# Edits to a minibinder against ATP synthase subunit delta

The target is ATP synthase subunit delta from the Terrabacteria group.

Target sequence: MPTRSSSTRRFERWRLVGAAAKRYARAIFELAEEEKKVDQWSQRLELVRQILANEQVRQVVRNPSIPTEERVAFVEKLDLPGLGAEGLNLLRLLVSNHRVDQADEIAAEFMSLADEAAGRIRATATTAVELSAADRDGFAKDLSAGIGKDVRLEVSVDPAILGGLVLQIGDRLLDASVAGRLQQLRRQVVTR

Starting binder sequence: MDKDDLKKLLKEPNISDKEMIARVLYDAMKEGDYTEEDEKEFKKLKKELLKNNPDFKKFLEKR

Predicted starting complex, target first:
Amino acid sequence: MPTRSSSTRRFERWRLVGAAAKRYARAIFELAEEEKKVDQWSQRLELVRQILANEQVRQVVRNPSIPTEERVAFVEKLDLPGLGAEGLNLLRLLVSNHRVDQADEIAAEFMSLADEAAGRIRATATTAVELSAADRDGFAKDLSAGIGKDVRLEVSVDPAILGGLVLQIGDRLLDASVAGRLQQLRRQVVTR
Amino acid sequence: MDKDDLKKLLKEPNISDKEMIARVLYDAMKEGDYTEEDEKEFKKLKKELLKNNPDFKKFLEKR
Repeated sequence: MPTRSSSTRRFERWRLVGAAAKRYARAIFELAEEEKKVDQWSQRLELVRQILANEQVRQVVRNPSIPTEERVAFVEKLDLPGLGAEGLNLLRLLVSNHRVDQADEIAAEFMSLADEAAGRIRATATTAVELSAADRDGFAKDLSAGIGKDVRLEVSVDPAILGGLVLQIGDRLLDASVAGRLQQLRRQVVTR
Repeated sequence: MDKDDLKKLLKEPNISDKEMIARVLYDAMKEGDYTEEDEKEFKKLKKELLKNNPDFKKFLEKR
């Protein structure tokens, strides 16, 4: 019953936080589409994420002893190249609304909307060992050719699969891992 | 804050920090997602902005 043991990792409290992040992402995406700046907004969101992940920045923007106006003035000094006036306004807005912890979720939802609009398919490959950049690119290219659509591949490493890979494409799962094959062989032996 | 207000705020080229904070706090207070410190800060900002910010006056009148 390993899933019951891992259920103590606590179902993360899901509140209206995800709903608010989705509203922000949809608004930003709609603005980006109207201006034909989806790629630029993807870059802006990555910059916003990087700024708000910085530990020194977090010590200021998450500190309840610092007045909100001072927190906003602080982040305005961090105007990185490529952020632009609209990206800076997003930073100011997130700090003003105390939503700095939602930046990752907003960026992820925006990217999902961008992929959907471009007809890209999101795929996640879990491997036992890290893939080289060349292997990752080659695999993404092979997947795209096989599916007939552009594929954006994310790779994660989980040594517990022992070897091979587990591939998630949309709602389909392909388990070609060594761990999966060993478990299948156990069932065949036990059912005897 | 609804989608159109959010898009407009992101594109606003000259919005002051005080006005941005006041608009954001106003919407948070309407949604019930605020602290006593937020309410105090909003009242202070509202009093100041109503003296000399016609855009903020328009924001409040539409709401």

All structures and changes in binding described here are computed predictions rather than measurements.

## Isoleucine 15 to tryptophan

Binder Ile15 lies in a loop and makes a backbone hydrogen bond to target Arg92. Tryptophan here is expected to hurt binding greatly, so the starting design remains the incumbent, the best so far. Trp15 loses that bond and only grazes target Asn89. Binder Leu6, Lys7 and Asp17 also lose packing, although Asp38 and Glu41 gain contacts. The bulky ring probably shifts how the binder sits.

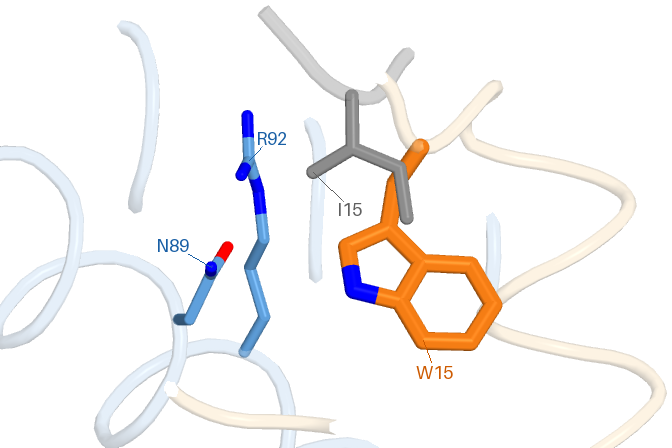
Isoleucine 15 to tryptophan, with the old side chain gray, the new one orange, and target Asn89 and Arg92 blue. In every panel, a dashed line is a polar contact in that particular model; the text goes by what most predictions agree on, which may be fewer bonds.

## Serine 16 to alanine

Ser16, in the same binder loop, only brushes target Arg92. The edit is expected to hurt badly and is dropped. The mutant cannot be placed reliably on the target, which so light a contact does not explain.

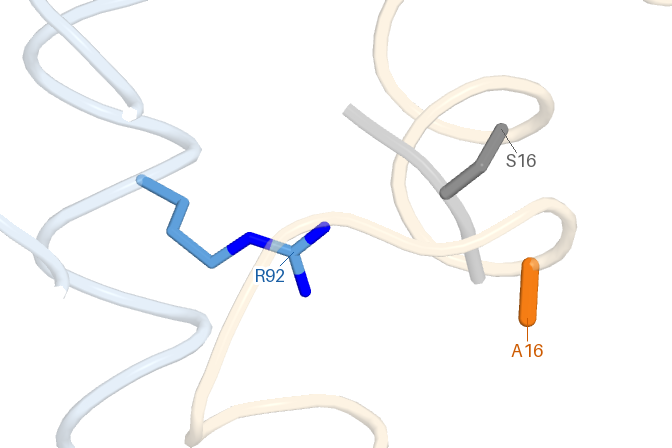
Serine 16 to alanine, overlaid on the incumbent's pose beside target Arg92.

## Leucine 6 to isoleucine, aspartate 17 to threonine, methionine 20 to arginine, aspartate 38 to glutamate

In the binder's first helix, Leu6 rests against target Tyr24, Ala27 and Leu93. In the second, Asp17 touches target Val72 and pairs with Arg92, while Met20 meets target Asn89, Arg92 and Leu93. Asp38, in the third, grazes target His98.

Together the edits are expected to hurt severely, and none is kept. No dependable binding arrangement emerges. Arginine may be unwelcome beside the target's positive Arg92 and nonpolar Leu93, but its effect is not isolated.

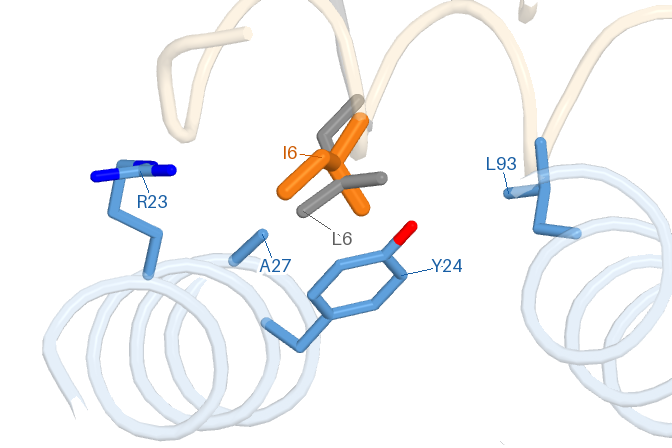
Leucine 6 to isoleucine, with target Arg23, Tyr24, Ala27 and Leu93.

## Methionine 20 to glutamine

This mutant changes only binder Met20, which lies against target Asn89, Arg92 and Leu93. Glutamine is expected to hurt greatly, and the incumbent stands. The modelled placement is uncertain. Since glutamine has roughly methionine's length, the likely problem is a polar amide where a nonpolar side chain covered target Leu93.

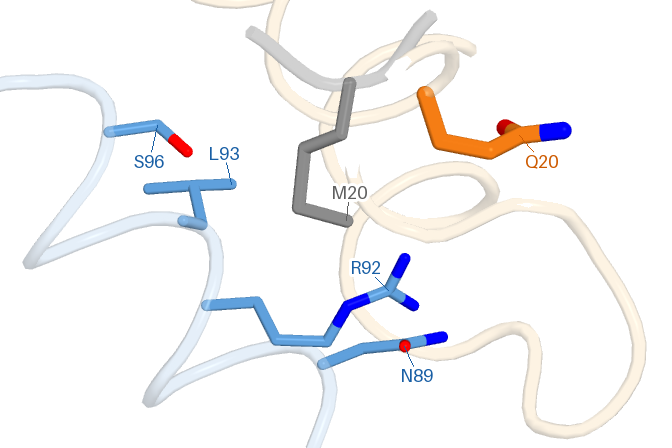
Methionine 20 to glutamine, overlaid on the incumbent's pose with target Asn89, Arg92, Leu93 and Ser96.

## Methionine 1 to glutamine

Met1, at the binder's amino terminus, has only marginal contact with target Arg23. Replacing it is expected to hurt substantially, so methionine stays. The mutant has no trustworthy position on the target, and the contacts offer no clear reason.

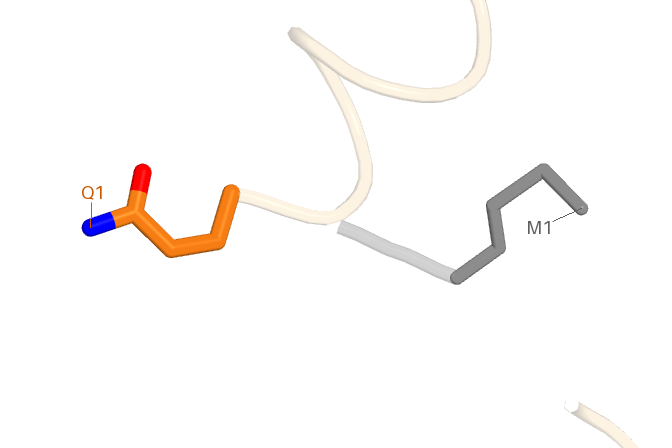
Methionine 1 to glutamine, overlaid on the incumbent's pose, with no target residue near enough to draw.

## Leucine 10 to proline

Binder Leu10, late in the first helix, nestles against target Leu31, Asn89 and Leu90 and makes a backbone hydrogen bond to Asn89. The edit is expected to hurt severely and is discarded. No reliable complex is predicted. Proline lacks the amide hydrogen that helices rely on, so it may distort this turn as well as removing leucine's reach.

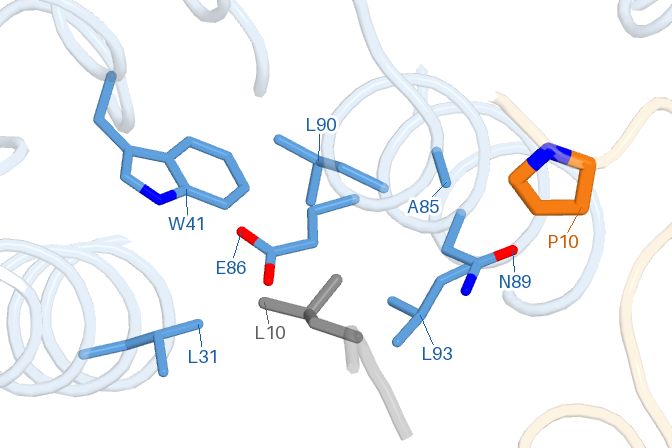
Leucine 10 to proline, overlaid on the incumbent's pose near target Leu31, Trp41, Asn89 and Leu90.

## Methionine 20 to serine

Serine replaces the binder methionine that spans target Asn89, Arg92 and Leu93. It is expected to hurt by a wide margin, leaving the incumbent unchanged. The mutant's placement is unresolved. As with glutamine, lost nonpolar contact is a plausible cause, here compounded by a much shorter side chain.

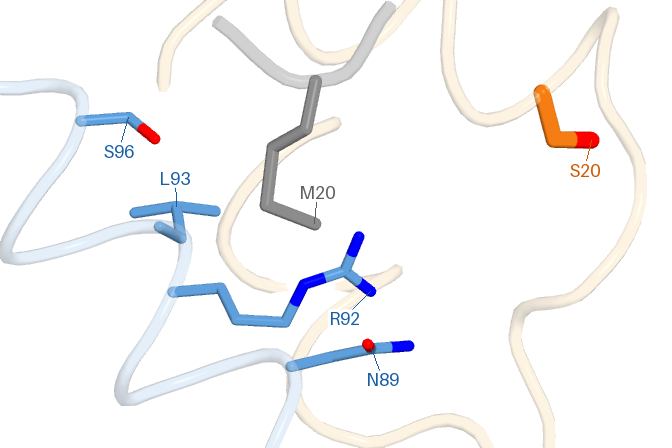
Methionine 20 to serine, overlaid on the incumbent's pose with target Asn89, Arg92, Leu93 and Ser96.

## Aspartate 17 to serine

Binder Asp17 touches target Val72 and forms a salt bridge with Arg92, but sits near the like charge of Glu76. Serine is expected to make little difference and is not adopted. Ser17 retains the Val72 contact and hydrogen-bonds to Glu76. Trading repulsion for a hydrogen bond may offset the lost salt bridge.

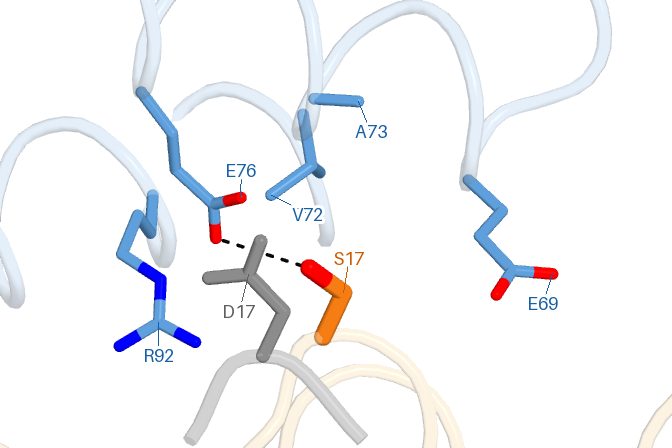
Aspartate 17 to serine, with target Val72, Glu76 and Arg92.

## Leucine 10 to methionine

This edit puts an unbranched side chain where binder Leu10 meets target Leu31, Asn89 and Leu90. Methionine is expected to hurt greatly, and the incumbent holds. The model finds no convincing fit. Nonpolar character alone seems insufficient here; the site may need a more compact, less flexible shape.

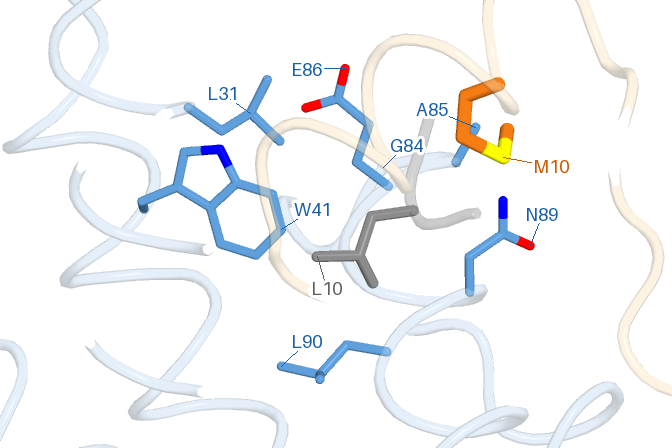
Leucine 10 to methionine, overlaid on the incumbent's pose near target Leu31, Trp41, Asn89 and Leu90.

## Leucine 10 to isoleucine

Binder Leu10, against target Leu31, Asn89 and Leu90, becomes an isomer that branches closer to the backbone. This is expected to help, and the mutant becomes the incumbent.

Ile10 keeps the Leu31 contact and the backbone bond to Asn89, while its side chain meets target Trp41 and Glu86 in place of Asn89 and Leu90. Binder Lys3 and Leu6 gain contact with target Arg26 and Arg23, respectively. Given the proline and methionine results, the likely benefit is a branched shape that seats the first helix better.

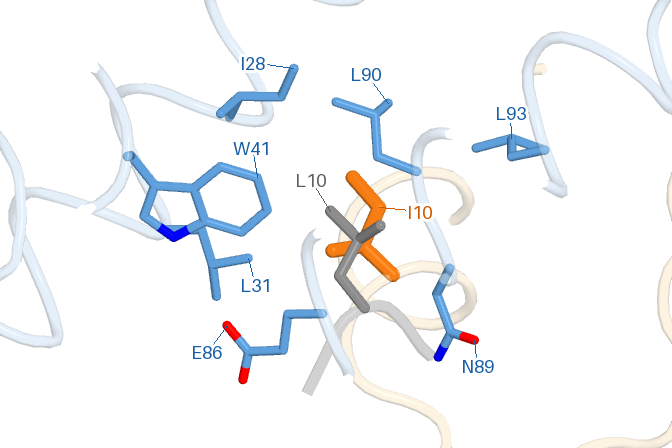
Leucine 10 to isoleucine, with target Leu31, Trp41, Glu86, Asn89 and Leu90.

## Glutamate 31 to lysine

Binder Glu31, in the second helix, has no persistent contact with the target. Reversing its charge is expected to hurt, so glutamate is retained. Lys31 finds no lasting partner on the target either, leaving the result unexplained by contacts.

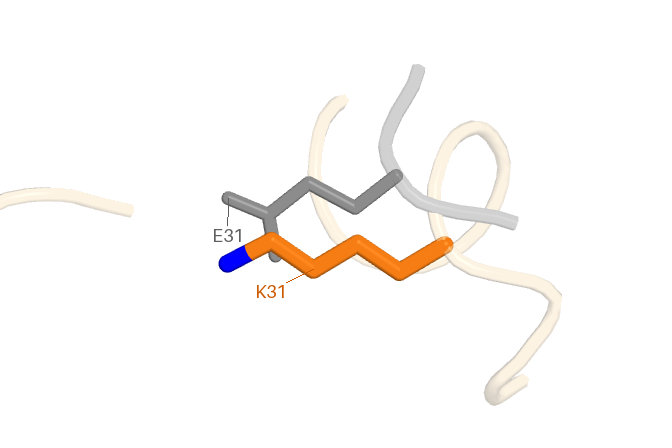
Glutamate 31 to lysine, with no target residue near enough to draw.

## Methionine 20 to phenylalanine

An aromatic ring replaces the side chain of binder Met20 against target Asn89, Arg92 and Leu93. Binding is expected to stay about the same, and the incumbent keeps methionine. Phe20 touches the same residues, while binder Val24 gains packing with target Leu93 and binder Glu41 with target Thr68. Unlike the polar replacements, the ring probably preserves the nonpolar cover this patch needs.

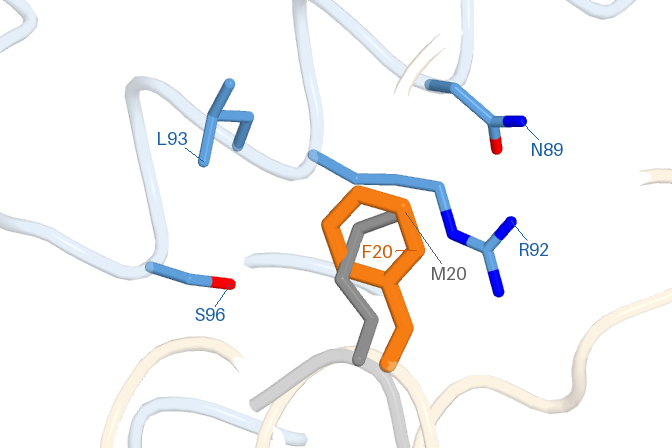
Methionine 20 to phenylalanine, with target Asn89, Arg92, Leu93 and Ser96.

## Aspartate 2 to leucine, leucine 9 to lysine, glutamate 12 to arginine, serine 16 to tyrosine

In the incumbent, Asp2 skims target Arg23, and Leu9 lightly touches target Asn89 and Leu93. Binder loop residues Glu12 and Ser16 make backbone hydrogen bonds to target Asn89 and Arg92, respectively.

The combination is expected to hurt heavily and is set aside. Its binding geometry is uncertain. Added positive charge near the target's arginines or a disturbed loop could be responsible, but no single edit can be blamed.

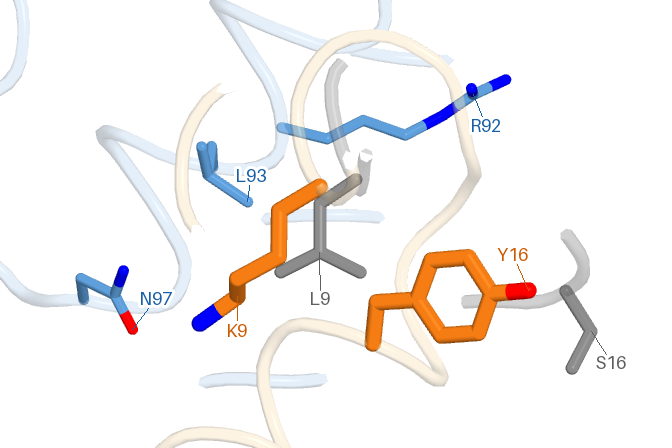
Leucine 9 to lysine and serine 16 to tyrosine, with target Arg92, Leu93 and Asn97.

## Leucine 6 to isoleucine, isoleucine 15 to leucine, methionine 20 to phenylalanine, glutamate 41 to leucine

Binder Leu6 now lies against target Arg23, Tyr24 and Ala27, and binder Ile15 has its backbone bond to target Arg92. Binder Met20 covers target Asn89, Arg92 and Leu93, while Glu41, in the binder's third helix, hydrogen-bonds to target Thr68. These edits are expected to help, and all four pass into the new incumbent.

Ile6, Leu15 and Phe20 keep their predecessors' partners, and Leu41 replaces the hydrogen bond with packing against Thr68. Binder Met1 and Val24 gain contact with target Leu93, and binder Lys11 gains a salt bridge to target Glu86. Fuller burial of Leu93 may contribute. Phenylalanine alone was neutral, so the gain appears to need at least one other edit.

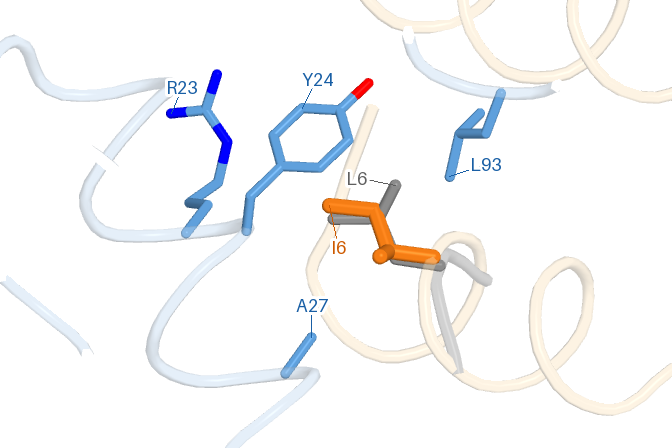
Leucine 6 to isoleucine, with target Arg23, Tyr24, Ala27 and Leu93.

## Aspartate 17 to asparagine, phenylalanine 20 to leucine, leucine 25 to methionine, leucine 41 to glutamate

Binder Asp17 touches target Val72 and pairs with Arg92 near Glu76, while binder Phe20 covers target Asn89, Arg92 and Leu93. Binder Leu25 grazes target Ser96, and binder Leu41 rests on target Thr68. The set is expected neither to help nor to hurt appreciably, and the incumbent stays.

Asn17 keeps Val72 and hydrogen-bonds to both Glu76 and Arg92. Leu20 retains Arg92 and Leu93, Met25 reaches Thr68, and Glu41 touches target Pro67 and hydrogen-bonds to Thr68 and the Glu69 backbone. Elsewhere, binder Leu9 and Ile10 gain packing, but Ser16 loses its bond to target Arg92 and Val24 its contact with target Leu93. Gains and losses plausibly cancel.

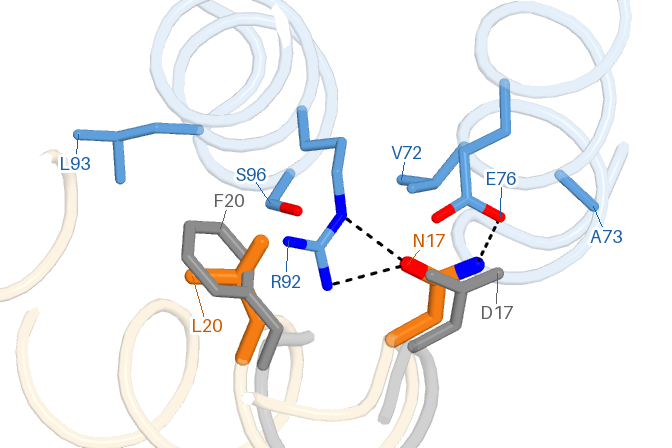
Aspartate 17 to asparagine and phenylalanine 20 to leucine, with the incumbent overlaid on the mutant's pose near target Val72, Glu76, Arg92 and Leu93.

## The best design and what the target favors

Best binder sequence: MDKDDIKKLIKEPNLSDKEFIARVLYDAMKEGDYTEEDEKLFKKLKKELLKNNPDFKKFLEKR

This design carries leucine 6 to isoleucine, leucine 10 to isoleucine, isoleucine 15 to leucine, methionine 20 to phenylalanine and glutamate 41 to leucine. Together they are expected to help greatly relative to the start, and the interface is modelled with confidence.

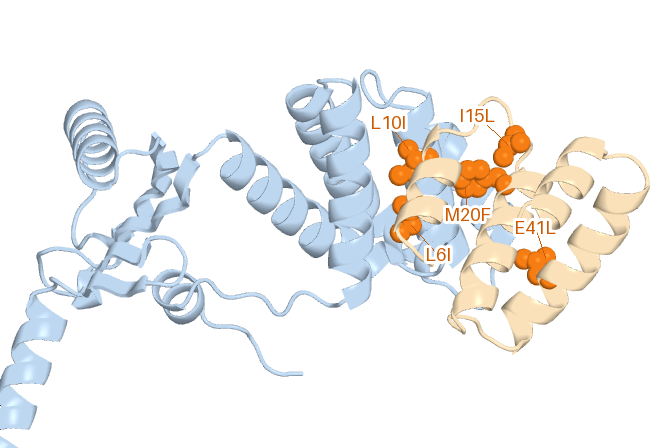
The whole final complex, with the target pale blue, the binder pale orange and side chains that differ from the start as orange spheres.

The predictions favor a nonpolar center built on binder positions 10 and 20. Position 10 does best with isoleucine, against target Leu31 and Trp41. Position 20 needs a sizeable nonpolar side chain over target Leu93: methionine or phenylalanine serves, as does leucine in combination with other edits. Binder Ile6, Ile21, Val24 and Leu41 extend the packing to target Tyr24, Val72, Leu93 and Thr68, respectively.

Around this center, the favored designs pair binder Lys3, Lys7 and Lys11 with target Glu30, Glu34, Glu35 and Glu86, and keep the loop's backbone bonds to target Asn89 and Arg92. Binder position 17 accepts a small polar residue, with or without its negative charge. The predictions argue against polar residues at binder position 20, proline or methionine at 10 and tryptophan at 15. They also disfavor glutamine at 1, alanine at 16 and lysine at 31, so a position with little target contact is not necessarily free to change.